# Mutational analysis of an antibody Fv against a Bacillaceae Aha1-like protein

The target is an Activator of Hsp90 ATPase homologue 1/2-like C-terminal domain-containing protein from Bacillaceae. Its site combines a largely hydrophobic helical surface with neighboring strands and loops bearing several charges.

Target sequence: MSESNVVQEIKKQATFHAPIEKVWKAVATSDGIAEWFMPNDFKSVEGHQFFIKSQFETSKCEVLTINEPKELSFTWGEFGWIVTFYLEEKEGKTEFTMVHSGWGIPDETIPGTSRTYQTTRNIMDNGWARLVDVSLRKVVERK

Starting Fv: VH: QVQLVQSGAEVKKPGSSVKVSCKASGGSFSQYTYSWVRQAPGQGLEWMGSISLVFGMPNYAQKFQGRVTITADESTSTAYMELSSLRSEDTAVYYCARETLHGMEHWGQGTLVTVSS VL: DIQMTQSPSSVSASVGDRVTITCRASQGIRRSLNWYQQKPGKAPKLLIYAASNLQSGVPSRFSGSGSGTDFTLTISSLQPEDFATYYCQQGRYIYTFGQGTKVEIK

The predicted pose of the binder on its target:
Amino acid sequence: MSESNVVQEIKKQATFHAPIEKVWKAVATSDGIAEWFMPNDFKSVEGHQFFIKSQFETSKCEVLTINEPKELSFTWGEFGWIVTFYLEEKEGKTEFTMVHSGWGIPDETIPGTSRTYQTTRNIMDNGWARLVDVSLRKVVERK
Amino acid sequence: QVQLVQSGAEVKKPGSSVKVSCKASGGSFSQYTYSWVRQAPGQGLEWMGSISLVFGMPNYAQKFQGRVTITADESTSTAYMELSSLRSEDTAVYYCARETLHGMEHWGQGTLVTVSS
Amino acid sequence: DIQMTQSPSSVSASVGDRVTITCRASQGIRRSLNWYQQKPGKAPKLLIYAASNLQSGVPSRFSGSGSGTDFTLTISSLQPEDFATYYCQQGRYIYTFGQGTKVEIK
């Protein structure tokens, strides 16, 4: 019971009608990320520090894992957050999974904000659904 | 070329509300944060708040908390700022601005709101 | 909220002069400090971001420095088109602007 006293990770899955190389470009380049996510200066280099422009602030990030074309992860801000993308090609399509982990204790306020981890997670759960199923899909499935 | 086009000037009575629109063109809409900044005649700039459509979370300056509502409509690429319980001190030009990684880089033309009885 | 105090409130200078404007934050904001220029009847224009980086298209006579609480905007050789009001803005917390510095050309 005590080990489950943190906010549950967000997990979103989608099947994209696109080859894995196209999906990888959309999630692992600065220009690609900017088309569906947020303005950024990402570089695909493990340990590289970069920024994304969110409403909280310009968030400092660090690339954790690059396993092209299967896996990318990075930290988001100084909140403990980690975002991970998993890609697997099956029958000419791409199975995509986004995991947003590293959430804190539900009623604690996220540093530098006026919202708790639980409130933010609930809002972002809906936002991630739209980002993956609508925004990213539009980028990767256009001709 | 990003362009932000705001709604026209308004004359309002004290106690009423105003809703100013800011339509974005020439680029993506939903990935950015949109700020609202006002300027009373002869005065400096005052940041009111912002919204990002990515997660739909508005953020407000403490002075305006409870009176301002900032929203956005992705289907029309339009951000909105509504200020309620208007007073004469709210007479100002209201700007919208789109934030890039660097700051408030793209600005609307401004909307004059005059509050008088 | 973080107070941003600019100095001076106004300055009158000749073309070619060096103009220095300071901005002080009521608490540390690291390098999260932008400078904006506003000409009469126009929207503000971003000049400098992250304390010292010139925005694209801004002339090299503009420069910024500082970190923590004390920041400076410098115009190395004032030009007629630099007549404007200049604002600092902190972006580490809920955004706030300084009160502005009006630069007038003699």

All structures and binding effects are predictions from modelled interfaces, not measurements. Numbering is sequential along each chain, and binder residues are marked VH or VL.

Initially, VH F55 lies against target F37, W76, M124, G127, W128 and L131. VH L101 covers an adjacent loop and strand, while VH E99 and framework VH E74 form salt bridges with target K53 and R130, respectively.

## Round 1: VH V54L + P58D + T100N + L101F

In CDR-H2, VH V54 contacts target M38, L131 and R130, and the VH P58 backbone hydrogen-bonds to target R115. In CDR-H3, VH T100 grazes target K53, and VH L101 covers target N40, D41 and F51–K53.

Computed binding goes down, leaving the starting design as incumbent. VH F101 gains target P39 and T58 but loses D41, and CDR-H2 loses some packing on target Q55 and F56. The added bulk may unsettle the fit.

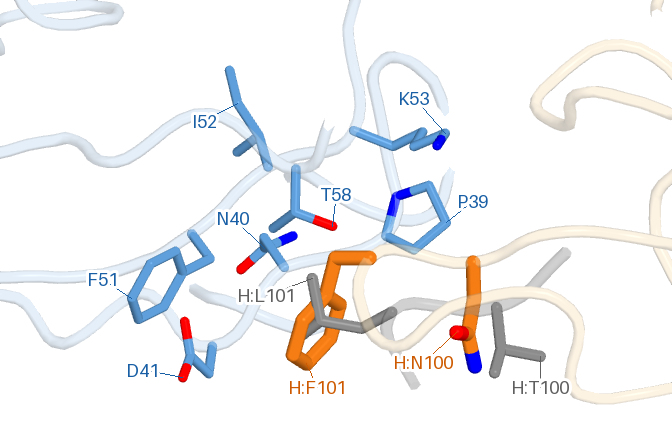
VH L101F + T100N near target P39–D41 and F51–K53, with old side chains gray, new ones orange and target residues blue. Only one of the repeated predictions is pictured each time, with dashes for its possible hydrogen bonds; the text counts only contacts that most of the models share.

## Round 2: VH P58T

VH P58 meets target R115 through its backbone.

The mutation is predicted to be advantageous and is retained. Threonine keeps that hydrogen bond, while neighboring backbone bonds to target R130 and Q55 disappear. The contacts do not explain the gain.

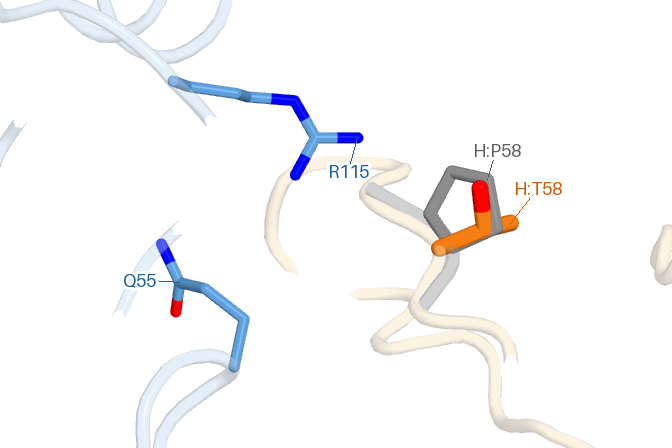
VH P58T beside target Q55 and R115.

## Round 3: VH Y32W + L101M

VH Y32, in CDR-H1, rests on target P39. VH L101 now spans target P39–D41, F51–K53 and T58.

The pair is computed to be unfavorable and is discarded. Tryptophan adds no partner, and methionine loses target I52, K53 and T58, suggesting that leucine's shape suits this patch better.

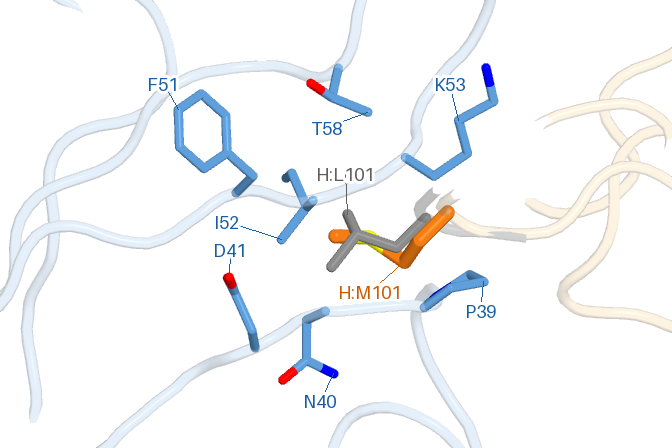
VH L101M with target P39–D41, F51–K53 and T58.

## Round 4: VH Y32H + V54T + VL Y93F

VH Y32 contacts target P39, and VH V54 lies against target F37, M38 and L131. VL Y93, in CDR-L3, has no stable partner.

Computed binding goes up, giving a new incumbent. VH T54 keeps valine's packing and adds a hydrogen bond to the target F37 backbone. VL F93 reaches target G112, while VH H32 only brushes target P39. Either new contact could contribute.

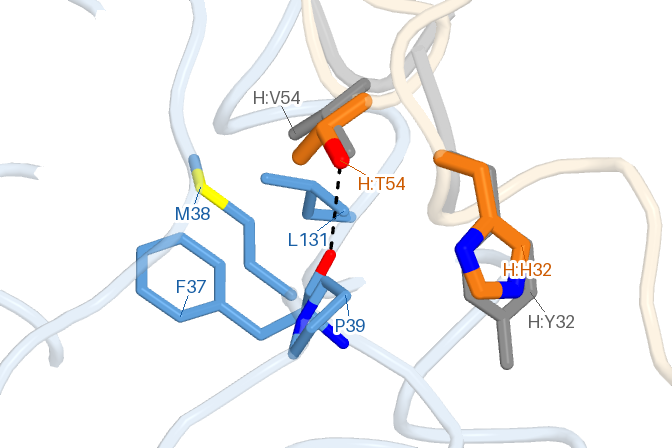
VH V54T + Y32H near target F37, M38, P39 and L131.

## Round 5: VH T33G + L53F + F55L + VL Y95I

VH T33 skims target K53 and S54, and VH L53 skims target R130. VH F55 occupies the hydrophobic patch around target W76 and W128, and VL Y95 hydrogen-bonds to target K53.

The set is predicted to be severely damaging and is rejected. No reliable binding arrangement emerges, so contacts cannot be assigned. Removing the central ring and the tyrosine hydroxyl may be responsible.

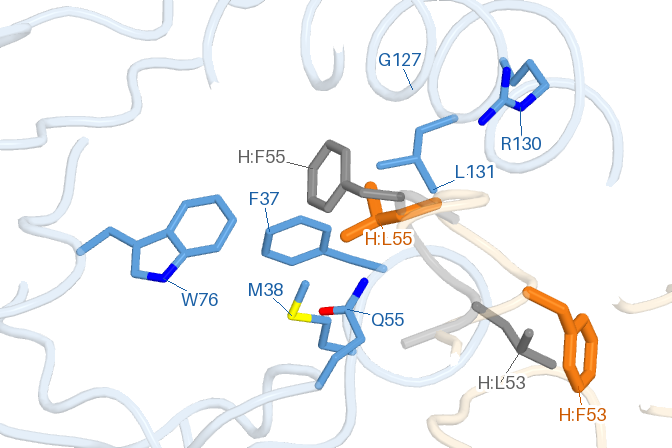
VH F55L + L53F with target F37, W76, R130 and L131.

## Round 6: VH T33Y + T54M + L101I

VH T33 lightly contacts target K53 and S54. VH T54 hydrogen-bonds to target F37, and VH L101 covers its loop and strand patch.

Computed binding goes down sharply, and the incumbent stands. VH Y33 engages target K53 and Q55, but VH M54 retains only target M38, and VH I101 loses target F51. These losses probably outweigh the gains.

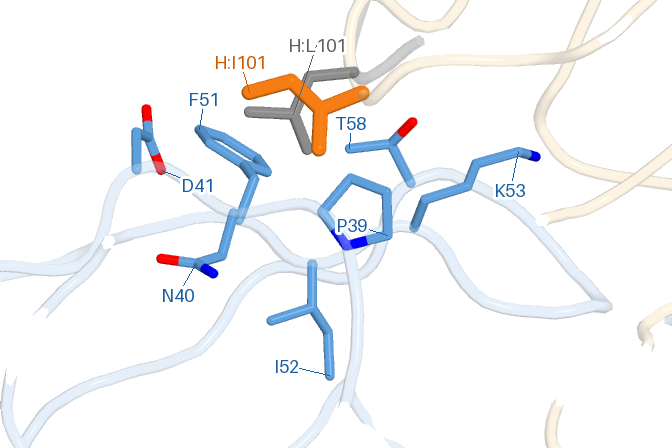
VH L101I against target P39–D41 and F51–K53.

## Round 7: VH T100D

VH T100 makes only marginal contact with target K53.

The mutation is predicted to be tolerated, with essentially no change, and is not adopted. Aspartate forms no salt bridge with the lysine, and VH L101 loses its packing there. The position appears too peripheral to exploit the charge.

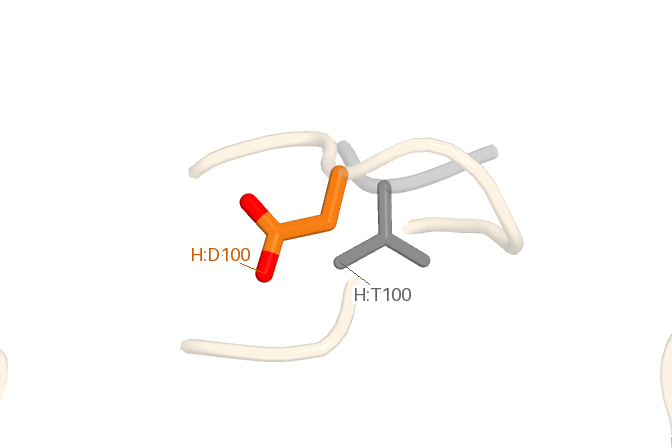
VH T100D, with no target residue near enough to draw.

## Round 8: VH T100A + L101T + VL R30F

VH T100 grazes target K53, part of the patch under VH L101. VL R30, in CDR-L1, forms a salt bridge with target E78.

The combination is computed to be unfavorable and is dropped. VH T101 hydrogen-bonds to the target N40 backbone but loses target D41, I52 and K53. VL F30 lies against target K60 and E78 without pairing charges. Reduced coverage and the missing bridge are plausible costs.

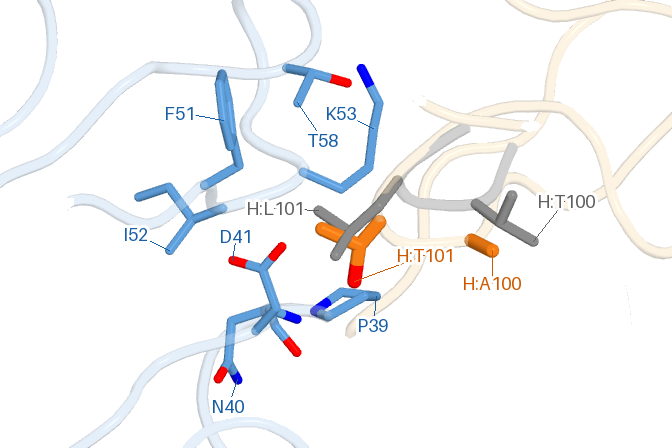
VH L101T + T100A near target P39–D41 and F51–K53.

## Round 9: VL R30N + G91F + F93R + Y95R

VL R30 pairs with target E78, and VL G91 skims target E57. VL F93 contacts target G112, and VL Y95 hydrogen-bonds to target K53.

Computed binding goes down, so the incumbent remains. VL N30 loses the bridge, VL F91 and R93 make only glancing contacts, and VL R95 places a positive charge beside target K53. Poorer charge complementarity is a likely cause.

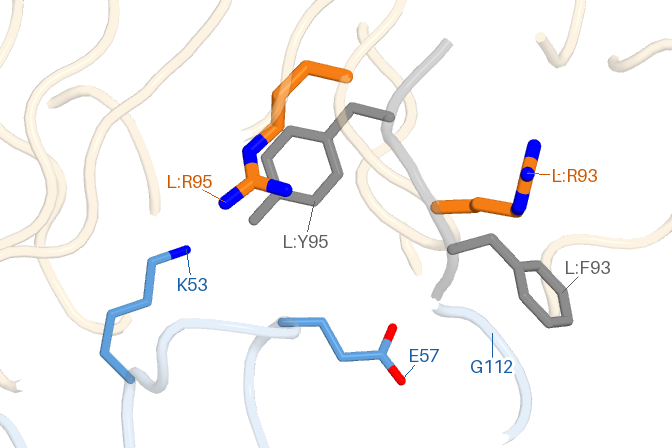
VL Y95R + F93R with target K53, E57 and G112.

## Round 10: VH S52G + G56L + T100D + VL S32K

VH S52 rests on target Q55, while VH G56 and T100 brush target R130 and K53, respectively. VL S32 has no consistent contact.

The set is predicted to be advantageous, and all four mutations carry forward. VH L56 packs against target R130. VL K32 forms a salt bridge with target E57 and hydrogen-bonds to the target T58 backbone. These additions likely offset the reduced contact at VH G52, since VH T100D alone is neutral.

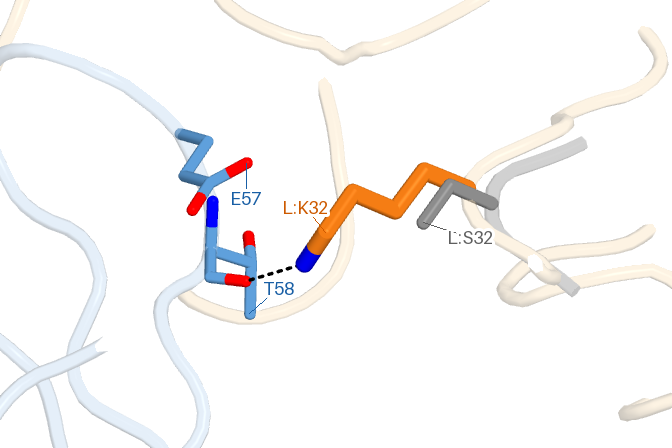
VL S32K beside target E57 and T58.

## Round 11: VH F55L + E99R + L101F

VH F55 fills the hydrophobic patch, VH E99 pairs with target K53, and VH L101 covers target P39–D41, F51 and I52.

The variant is computed to be strongly unfavorable and is discarded. The Fv shifts: VH L55 loses target F37, M38 and M124, VH R99 forfeits the salt bridge, and VH F101 contacts only target P39 and K53. Each disruption may contribute.

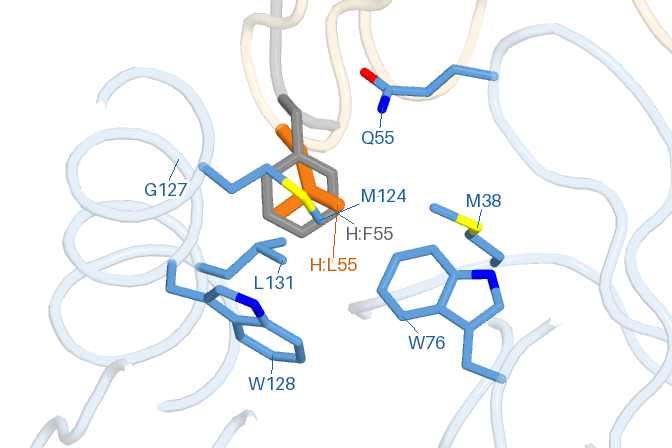
VH F55L among target M38, W76, M124, W128 and L131.

## Round 12: VH Q31K + M57Y + N59W + L101Y

VH Q31 hydrogen-bonds to target E35, and VH N59 to target Q55 and R115. VH M57 contacts target Q55, F56, R115 and I123, while VH L101 occupies its usual patch.

Computed binding goes down steeply, and the incumbent is kept. VH Y57 adds a hydrogen bond to target R115, but those at VH 31 and 59 vanish, and VH Y101 keeps only target P39 and F51. The larger side chains apparently fit poorly together.

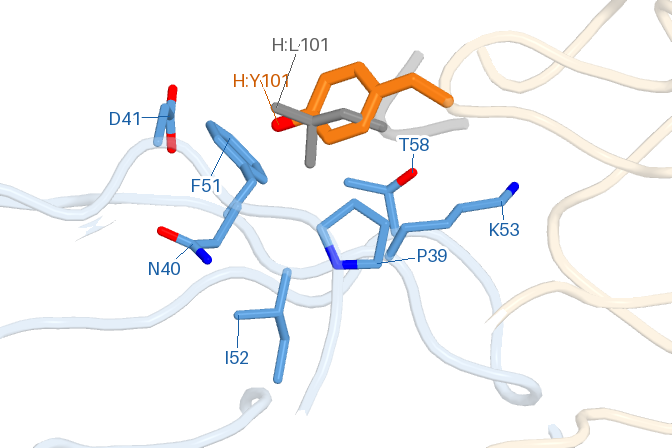
VH L101Y with target P39–D41 and F51–K53.

## Round 13: VH L53V + VL G91P

VH L53 has no stable partner, and VL G91 only grazes target F56 and E57.

The pair is computed to be favorable and joins the incumbent. Neither new residue makes much contact, but VL R92 gains a salt bridge with target E57, and VL F93 reaches target F79. Proline may stiffen CDR-L3 in a useful shape, although its effect is not isolated.

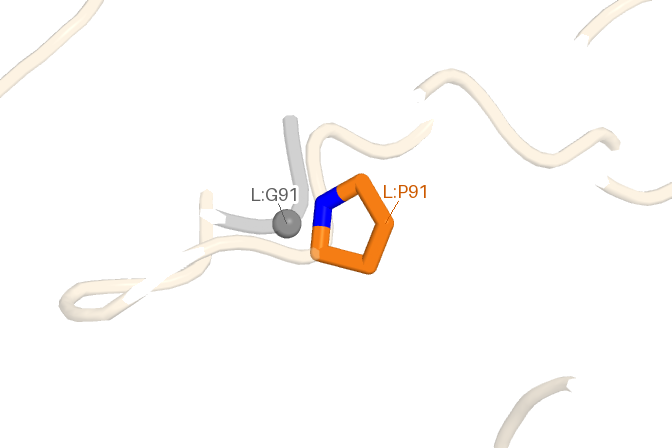
VL G91P, with no target residue within drawing range.

## Round 14: VH M57F + D100N + VL F93L

VH M57 contacts target Q55, F56, I123 and M124, and VH D100 skims target P39 and K53. VL F93 spans target F56, E57, F79, G112 and T113.

The set is predicted to be highly damaging and is rejected. VH F57 adds target R115 and T120, but VL L93 keeps only packing on target F56, and the VL R30 and R92 salt bridges disappear. Weakened VL engagement is the likely explanation.

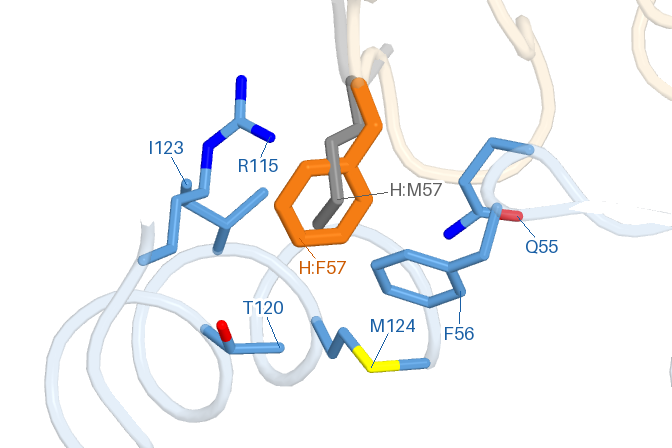
VH M57F near target Q55, F56, R115, T120, I123 and M124.

## Final design and preferences of the site

The best design comes from round 13 and carries VH Y32H + S52G + L53V + V54T + G56L + P58T + T100D and VL S32K + G91P + Y93F. Its predicted binding is far better than that of the start, with a confidently modelled interface.

Final Fv: VH: QVQLVQSGAEVKKPGSSVKVSCKASGGSFSQHTYSWVRQAPGQGLEWMGSIGVTFLMTNYAQKFQGRVTITADESTSTAYMELSSLRSEDTAVYYCAREDLHGMEHWGQGTLVTVSS VL: DIQMTQSPSSVSASVGDRVTITCRASQGIRRKLNWYQQKPGKAPKLLIYAASNLQSGVPSRFSGSGSGTDFTLTISSLQPEDFATYYCQQPRFIYTFGQGTKVEIK

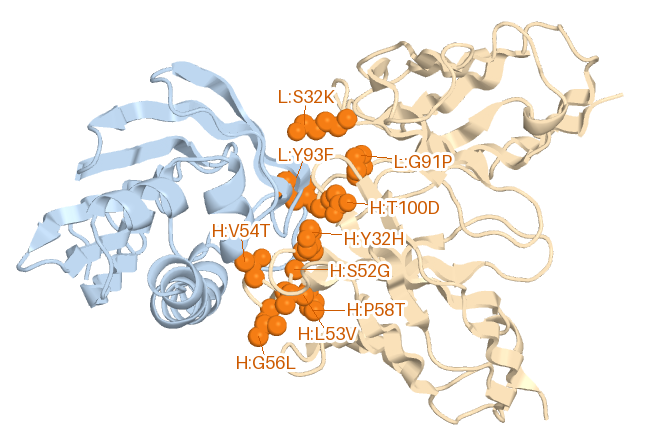
The final complex, with the target pale blue, the binder pale orange and side chains that differ from the start as orange spheres.

The predictions favor three hydrophobic anchors: phenylalanine at VH 55 against target W76 and W128, leucine at VH 101 across target P39–D41 and F51–K53, and phenylalanine at VL 93 near target F56 and F79. Around them, they favor threonine at VH 54 and 58, methionine at VH 57 and a hydrogen-bonding asparagine at VH 59.

They also favor complementary polar groups: VH E99 and VL Y95 toward target K53, VH E74 toward target R130, and basic VL 30, 32 and 92 toward the region of target E57 and E78.

The predictions disfavor shrinking either aromatic anchor, replacing VH L101 or placing positive charge near target K53. These changes occur only alongside other mutations, so their individual costs remain inferred.